Designing a minibinder against a CGGC domain-containing protein

The target is a CGGC domain-containing protein from Methanococcales, or possibly one domain of it.

Target sequence: MTKVAILRCDSAAKTCPAVGCVTAALNKKDTFKDYDNVELVTIITCGGCPGRLGLNQIKQLIEKHGVEVVHFATCMSALKPKCIYAEELKEEVEKMGAKVVIGSHF

Starting binder sequence: GYSDDEIFREMATDFRRFMRDIDEYGLGGSPQFRQVARNHFRVLRDMYEDYRDSLSDDSRRRFERATRLYERIMREHQ

Here is the predicted structure of the unmutated complex.
């Protein structure tokens, strides 16, 4: 069982329900298709640019809830303009000991 | 930096958003979505307990409201 969390853009959360990203995880679609078993622990936002509040959320998930992989939802890469903080956030999450996967659903 | 109170409030906001989405999309009866709701509530509850002495009255009320929302939705679809 792989424990995962989804991080999505706070701005996108204002108009996009979490159901799409969660459905992709539960149905093993797209970036989730290679898991044998997956447990979605939470879906959270970055908390607003530059996303440092979201890093505090992620730290708790990794350290206290055993999250191993964080998926950065497609909205972080597909928005215009793209999230300019995504690369830094990815590096910080990796320093905490989790893997980062870019994307959730199409 | 961010206080414990600010970190908690953001988690509570994300949790309530998720539960409202479940309710609005009629997914409170889905075993899979119910499991995610349980996982997410466990995260929020554990954070509440860990931070309890650091939380504002507003954050405590947010936890109480989140708990009532969670229990209502989960009970309606038992």
């Amino acid at each position: 069982m792989t424990k995962v969390a989804i991080l999505r853009c706070d701005s996108a959360a204002k108009t996009c329900p979490a159901v799409g990203c969660v459905t992709a995880a539960l149905n093993k679609k797209d970036t989730f298709k290679d898991y044998d078993n997956v447990e979605l622990v939470t879906i959270i936002t970055c908390g607003g640019c530059p996303g440092r509040l979201g890093l505090n959320q992620i730290k708790q998930l990794i350290e206290k809830h055993g999250v191993e992989v964080v998926h950065f939802a497609t909205c972080m890469s597909a928005l215009k303009p793209k999230c300019i903080y995504a690369e830094e956030l990815k590096e910080e999450v990796e320093k905490m000991g989790a893997k980062v996967v870019i994307g959730s659903h199409f | 930096g961010y206080s414990d109170d600010e970190i908690f409030r953001e988690m509570a906001t994300d949790f309530r958003r998720f539960m409202r989405d479940i309710d609005e999309y009629g997914l409170g009866g889905s075993p899979q979505f119910r499991q995610v709701a349980r996982n997410h509530f466990r995260v929020l509850r554990d954070m509440y307990e860990d931070y309890r002495d650091s939380l504002s009255d507003d954050s405590r009320r947010r936890f109480e409201r989140a708990t009532r929302l969670y229990e209502r939705i989960m009970r309606e679809h038992q």

Every structure and binding outcome here is computed, and none has been measured.

1. What happens when the binder changes glutamate 10 to aspartate and phenylalanine 33 to methionine? Prediction: The variant is less likely to bind, by the model, so the starting sequence remains the working design. The shorter Asp10 still reaches target Leu53 and Gln57 but loses Gly47 and a hydrogen bond to Thr45. Met33 keeps the ring's contacts with target Val22 and Leu26. Lost reach may be the cost, though neither replacement is tested alone.

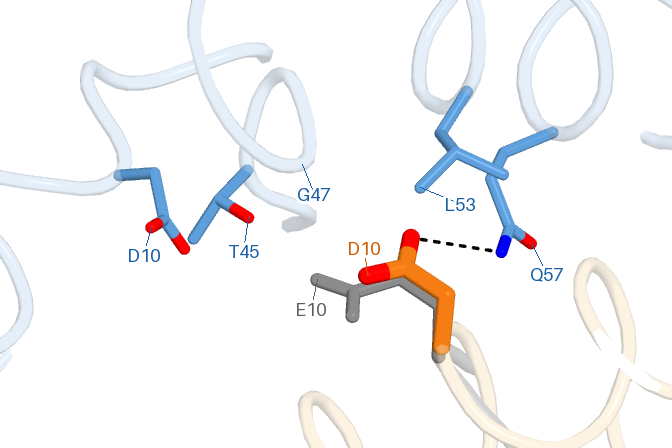
Glutamate 10 (gray) to aspartate (orange), with target residues including Thr45, Leu53 and Gln57 in blue. These views use one predicted model apiece and draw its polar contacts as dashes; some don't hold up in repeat predictions, and the text doesn't count them.

2. How does the binder fare with aspartate 14 to tyrosine and asparagine 39 to isoleucine? Prediction: The pair is predicted to diminish binding sharply and is dropped. Asp14 and Asn39 hydrogen-bond to the target backbone at Thr45 and Leu40, respectively, while the variant cannot be placed reliably. A bulky ring or a nonpolar branch may suit these polar sites poorly.

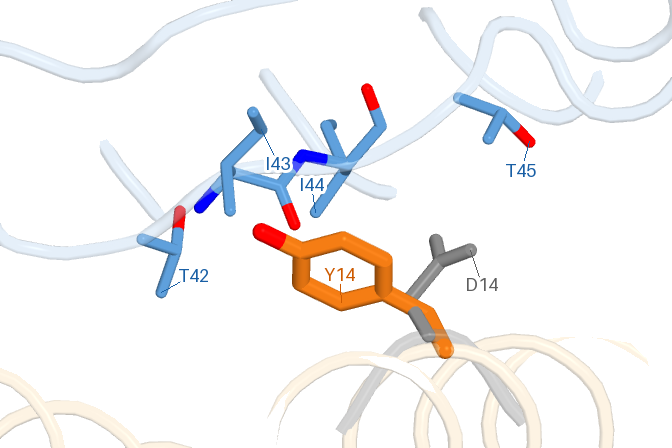
Aspartate 14 to tyrosine, overlaid on the earlier pose beside target Ile44 and Thr45.

3. What does tyrosine 25 to phenylalanine do? Prediction: Modelled binding is about the same, and Tyr25 stays. Either ring rests on target Pro17 and Val19, suggesting that the hydroxyl adds little here.

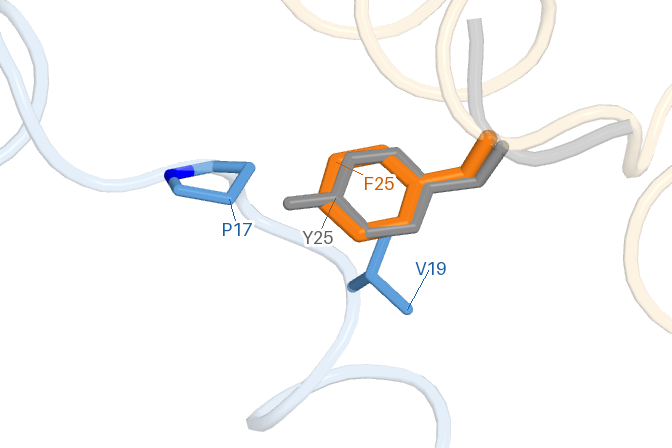
Tyrosine 25 to phenylalanine, beside target Pro17 and Val19.

4. What follows from phenylalanine 18 to arginine with leucine 27 to threonine? Prediction: By the model, this variant is far less likely to bind, and it is discarded. Phe18, in the binder's first helix, lies against target Ile43, and Leu27, in the following loop, covers target Val19. No dependable complex emerges with the replacements, perhaps because they bring polar groups to greasy surfaces.

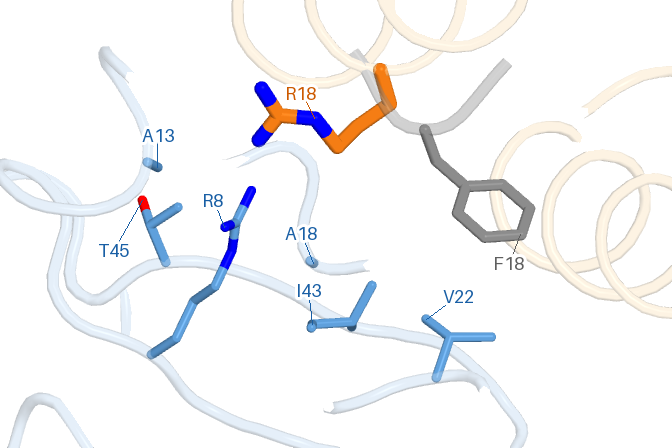
Phenylalanine 18 to arginine, near target Arg8, Val22 and Ile43.

5. What of glutamate 10 to phenylalanine, arginine 17 to methionine and valine 43 to histidine? Prediction: Together they are predicted to diminish binding greatly, and none is kept. In the working design, Glu10 hydrogen-bonds to target Thr45, Arg17 touches target Ala13, and Val43 sits among target Thr42, Leu61 and His65. The variant's placement is too uncertain to show which change hurts.

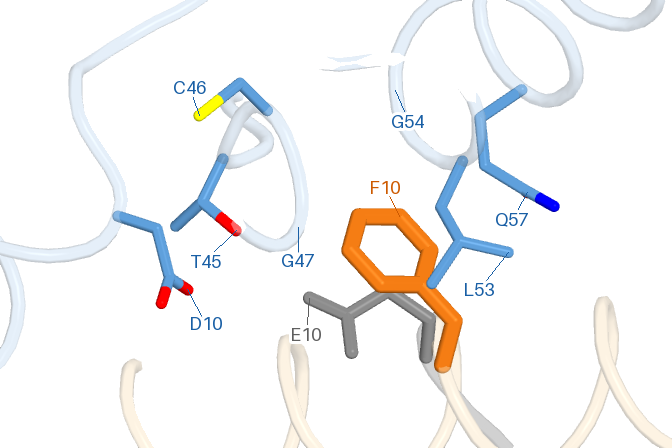
Glutamate 10 to phenylalanine, near target Thr45, Leu53 and Gln57.

6. How do tyrosine 2 to phenylalanine, phenylalanine 18 to valine and aspartate 46 to serine compare? Prediction: The variant is about as likely to bind, by the model, and the working design stands. Phe2 preserves the packing against target Arg52 and Leu53. The smaller Val18 and Ser46 only graze target Ile43 and His65, respectively, so close contact there may be dispensable.

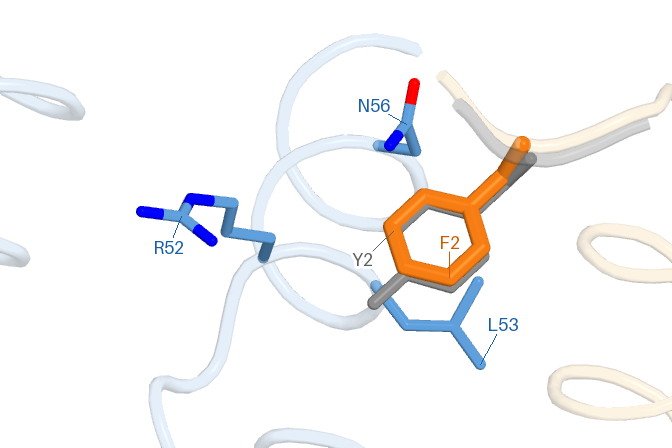
Tyrosine 2 to phenylalanine, beside target Arg52, Leu53 and Asn56.

7. What comes of arginine 42 to tryptophan, in the binder's second helix? Prediction: This replacement is predicted to diminish binding, so Arg42 stays. Its salt bridge to target Glu39 gives way to a neutral ring that hardly reaches target His65. That bridge also vanishes in trial 3 without evident cost, so the accompanying losses at target Ala18, Ile44 and Gln57 may matter more.

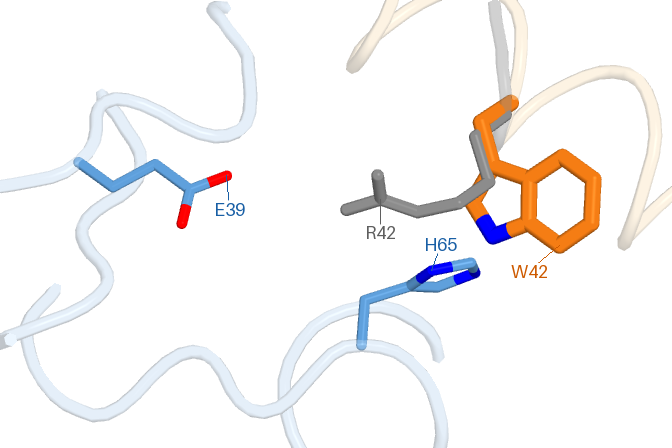
Arginine 42 to tryptophan, with target Glu39 and His65.

8. What if the binder takes methionine 11 to phenylalanine and arginine 17 to histidine? Prediction: The model finds it less likely to bind, and both are set aside. Phe11 meets target Ile44 and Gln57 as methionine does, but His17 leaves target Ala13 and finds no lasting partner. Binder Asp14 also slips off target Ile44, and either loss could contribute.

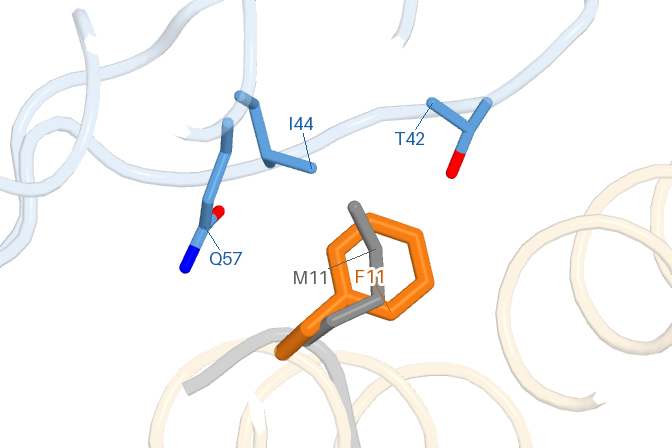
Methionine 11 to phenylalanine, beside target Thr42, Ile44 and Gln57.

9. How does valine 43 to methionine fare? Prediction: A steep fall in binding is predicted, and Val43 stays. Met43 touches the same target residues, Thr42, Leu61 and His65, but the binder's first helix loses contacts with target Ile44, Thr45 and Gln57. The longer side chain may shift the whole binder where compact valine fits.

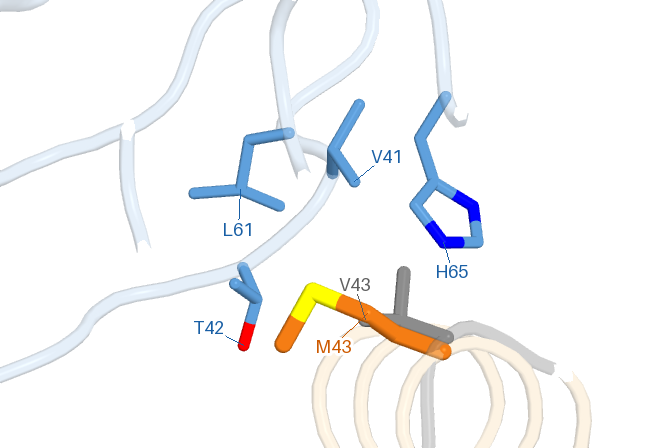
Valine 43 to methionine, among target Thr42, Leu61 and His65.

10. What is the effect of aspartate 21 to asparagine? Prediction: It is predicted to boost binding and enters the working design. The side chain's hydrogen bond moves from the target backbone at Ala18 to Ala13, and its packing spreads from Pro17 to include Thr15 and Cys16. Binder Arg17, Tyr25 and Leu27 gain contacts nearby, although hydrogen bonds to target Thr45 are lost. This stretch of the target may prefer a neutral neighbour.

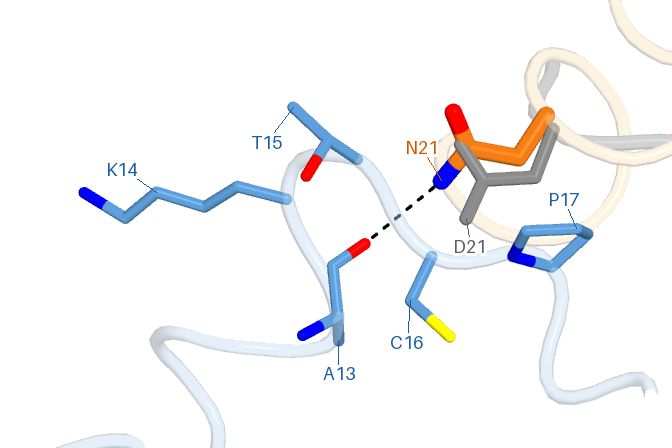
Aspartate 21 to asparagine near target Ala13 through Pro17, with the old binder overlaid on the new pose.

11. What about methionine 11 to serine with phenylalanine 33 to methionine? Prediction: The result is more likely to bind, by the model, and both carry forward. Ser11 trades packing against target Ile44 and Gln57 for a hydrogen bond to Gln57. Met33 keeps target Val19 and Val22 but leaves Ala18, while binder Leu27 regains target Val19. Flexible methionine may help that patch settle, though it also appears in the discarded pair of trial 1.

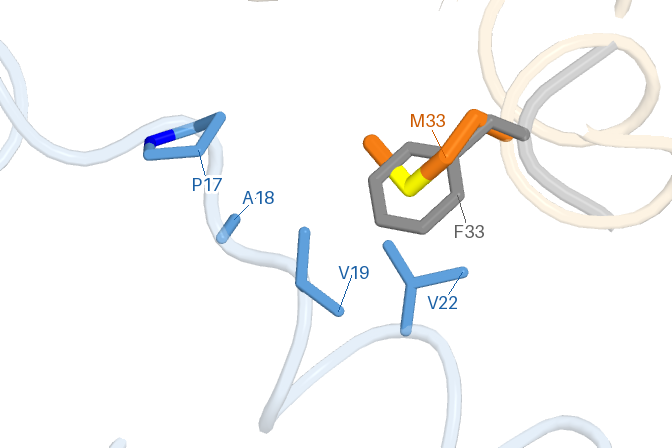
Phenylalanine 33 to methionine, near target Ala18, Val19 and Val22.

12. Where do tyrosine 2 to glutamate and arginine 17 to asparagine lead? Prediction: They are predicted to diminish binding and are dropped. Glu2 holds on to target Arg52 and Leu53 and adds a hydrogen bond to Asn56. Arg17 by now forms a salt bridge with target Asp10 and contacts Ala13 and Lys14. The short, neutral Asn17 loses all of this, which seems the likelier cause.

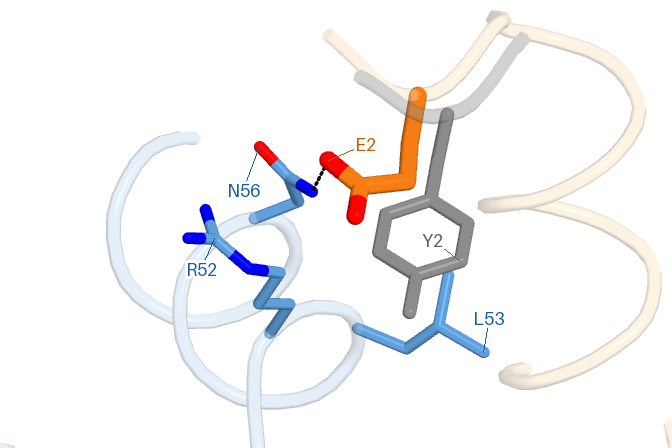
Tyrosine 2 to glutamate, beside target Arg52, Leu53 and Asn56.

13. What results from serine 11 to glycine and leucine 27 to tyrosine? Prediction: Computed binding hardly moves, and neither is adopted. Gly11 cannot make serine's hydrogen bond to target Gln57, while Tyr27 covers target Pro17 and Val19 as leucine does. Restored bonds from binder Ile7 to target Gln57 and from binder Asp14 to target Thr45 may compensate.

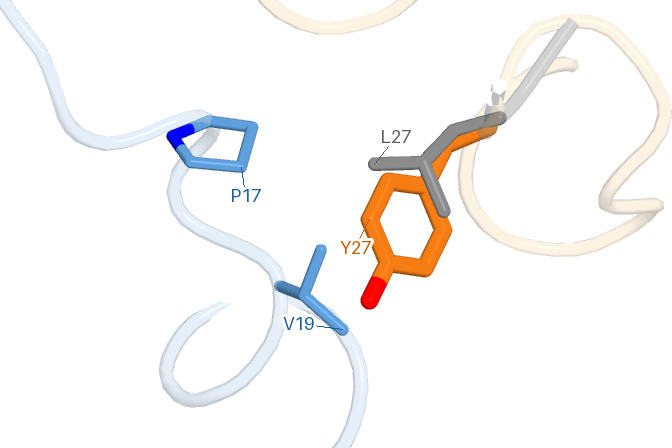
Leucine 27 to tyrosine, beside target Pro17 and Val19.

14. How does asparagine 21 to leucine compare? Prediction: The model rates the two about equally likely to bind, so Asn21 stays. Leucine gives up the hydrogen bond to target Ala13 but still lies against Thr15 and Pro17, suggesting that nonpolar packing serves as well.

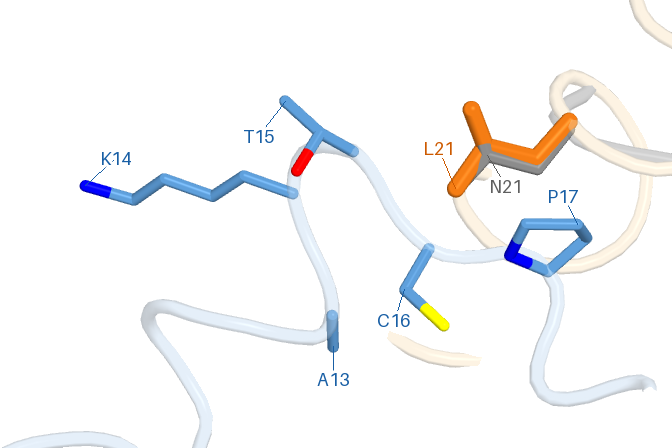
Asparagine 21 to leucine, near target Ala13, Thr15 and Pro17.

15. What do threonine 13 to arginine and asparagine 39 to lysine do? Prediction: The pair is predicted to boost binding and joins the working design. Thr13 has no stable partner, whereas Arg13 forms a salt bridge with target Asp10, alongside binder Arg17. Lys39 keeps the hydrogen bond to the backbone of target Leu40 and adds packing there. Both charge pairing and added reach could help.

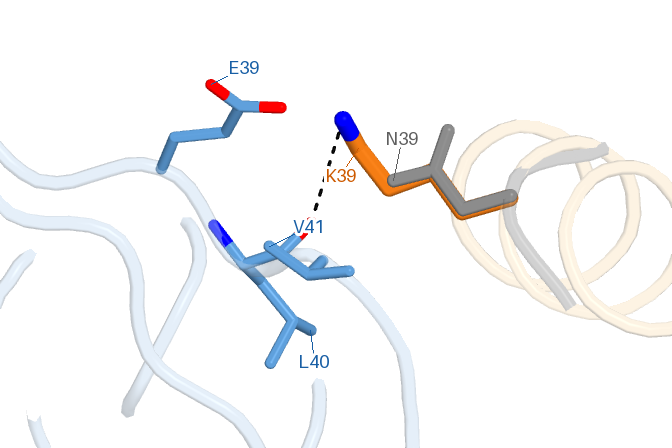
Asparagine 39 to lysine, beside target Glu39, Leu40 and Val41.

16. What happens with glutamate 6 to tyrosine and arginine 17 to tyrosine? Prediction: This binder is less likely to bind, by the model, and is set aside. Tyr6 makes fuller contact with target Leu53, but Tyr17 keeps only target Lys14, losing Asp10 and Ala13. The extra packing probably cannot repay the lost salt bridge.

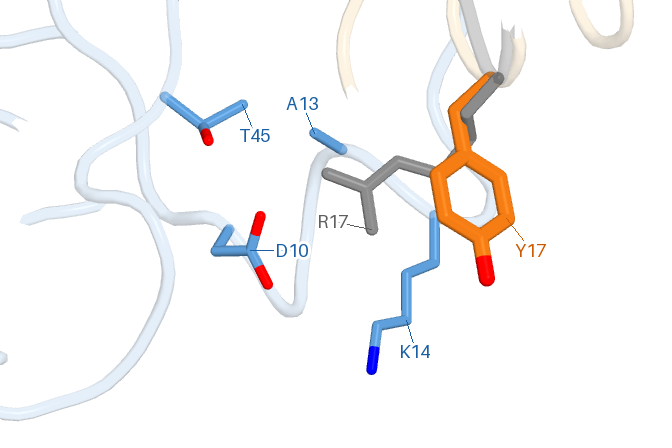
Arginine 17 to tyrosine, near target Asp10, Ala13 and Lys14.

17. What follows from aspartate 14 to arginine? Prediction: It is predicted to diminish binding severely, and Asp14 stays. The aspartate only brushes target Ile43, Ile44 and Thr45, yet the arginine variant has no reliable placement. Such light contacts do not explain the loss, though with trial 2 it suggests little room for a large side chain.

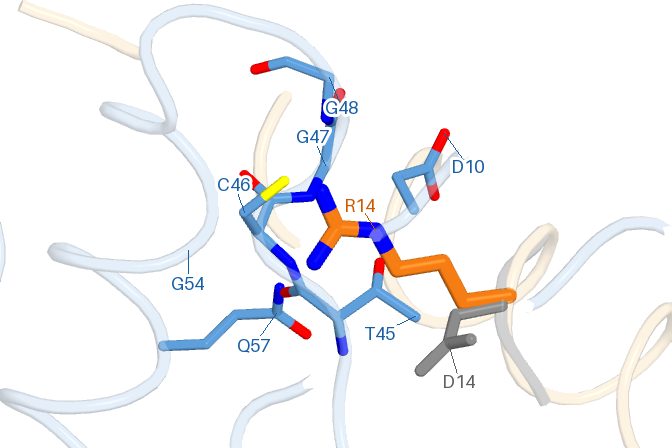
Aspartate 14 to arginine, overlaid on the earlier pose near target Asp10, Thr45 and Gln57.

18. How does phenylalanine 18 to isoleucine combine with asparagine 21 to leucine? Prediction: By the model, the variant is much less likely to bind, and both are dropped. Ile18 scarcely reaches target Ile43, Leu21 loses the hydrogen bond to target Ala13, and the binder's second helix loses contacts with target Leu26 and Ile43. Trial 14 points suspicion toward Ile18, but valine is tolerated there in trial 6, so the effect may depend on the surrounding sequence.

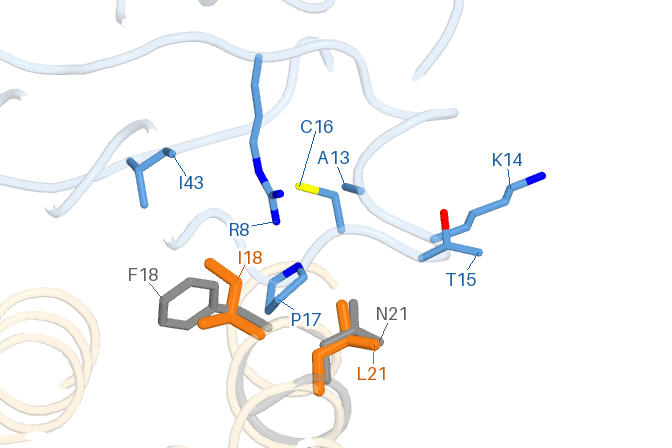
Phenylalanine 18 to isoleucine and asparagine 21 to leucine, near target Arg8, Thr15, Pro17 and Ile43.

19. What comes of serine 11 to methionine, asparagine 21 to valine and tyrosine 51 to phenylalanine? Prediction: The set is predicted to boost binding and is kept. Met11 again lies against target Ile44 and Gln57, Val21 keeps target Pro17 without the bond to Ala13, and Phe51 settles onto target Gln60. Binder Ile22 also gains target Pro17, while binder Phe18 leaves target Ile43. Broader nonpolar packing may explain the gain, but no single replacement can be credited.

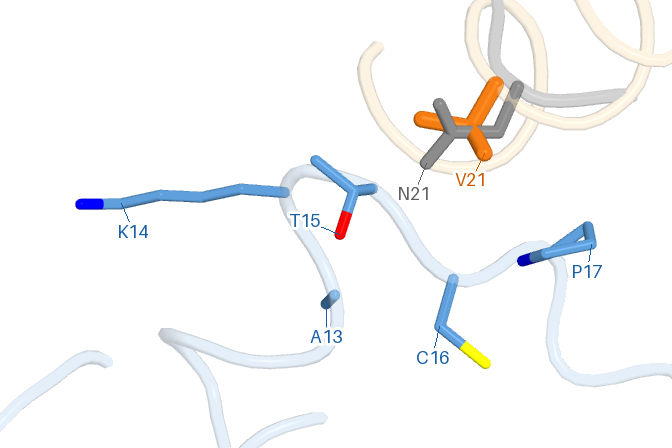
Asparagine 21 to valine, near target Ala13, Thr15 and Pro17.

The working design from trial 19 is the best overall. By the model, it is far more likely to bind than the start, and its interface is predicted with confidence. It differs from the start at Arg13, Val21, Met33, Lys39 and Phe51.

Final binder sequence: GYSDDEIFREMARDFRRFMRVIDEYGLGGSPQMRQVARKHFRVLRDMYEDFRDSLSDDSRRRFERATRLYERIMREHQ

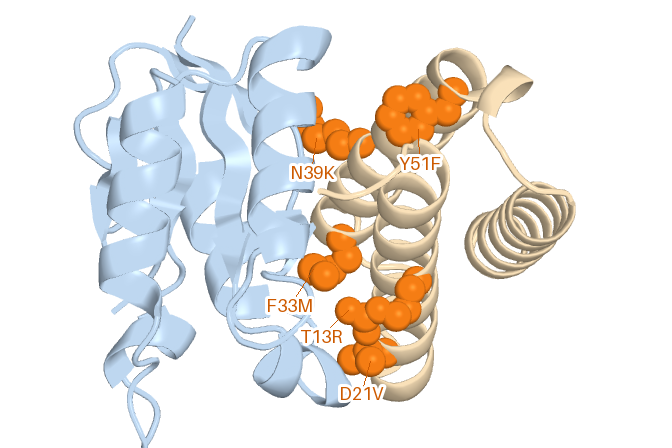
The final complex, with the target pale blue, the binder pale orange and side chains that differ from the start as orange spheres.

The predictions favor long, positive side chains at binder positions 13 and 17, facing target Asp10. Every trial that removes Arg17 fares worse, although each includes other replacements. Near target Pro17, Val19 and Val22, they favor an uncharged residue at binder position 21 and hydrophobic or aromatic ones at 25, 27 and 33. Compact Val43 suits the target site formed by Thr42, Leu61 and His65. Binder Met11 and Phe51 add packing, while Asp14 and Lys39 hydrogen-bond to the target backbone.

The predictions argue against larger side chains at binder positions 14 and 43 and against tryptophan at 42. Less directly, they discourage replacing binder Glu10 or making positions 18 and 27 polar together.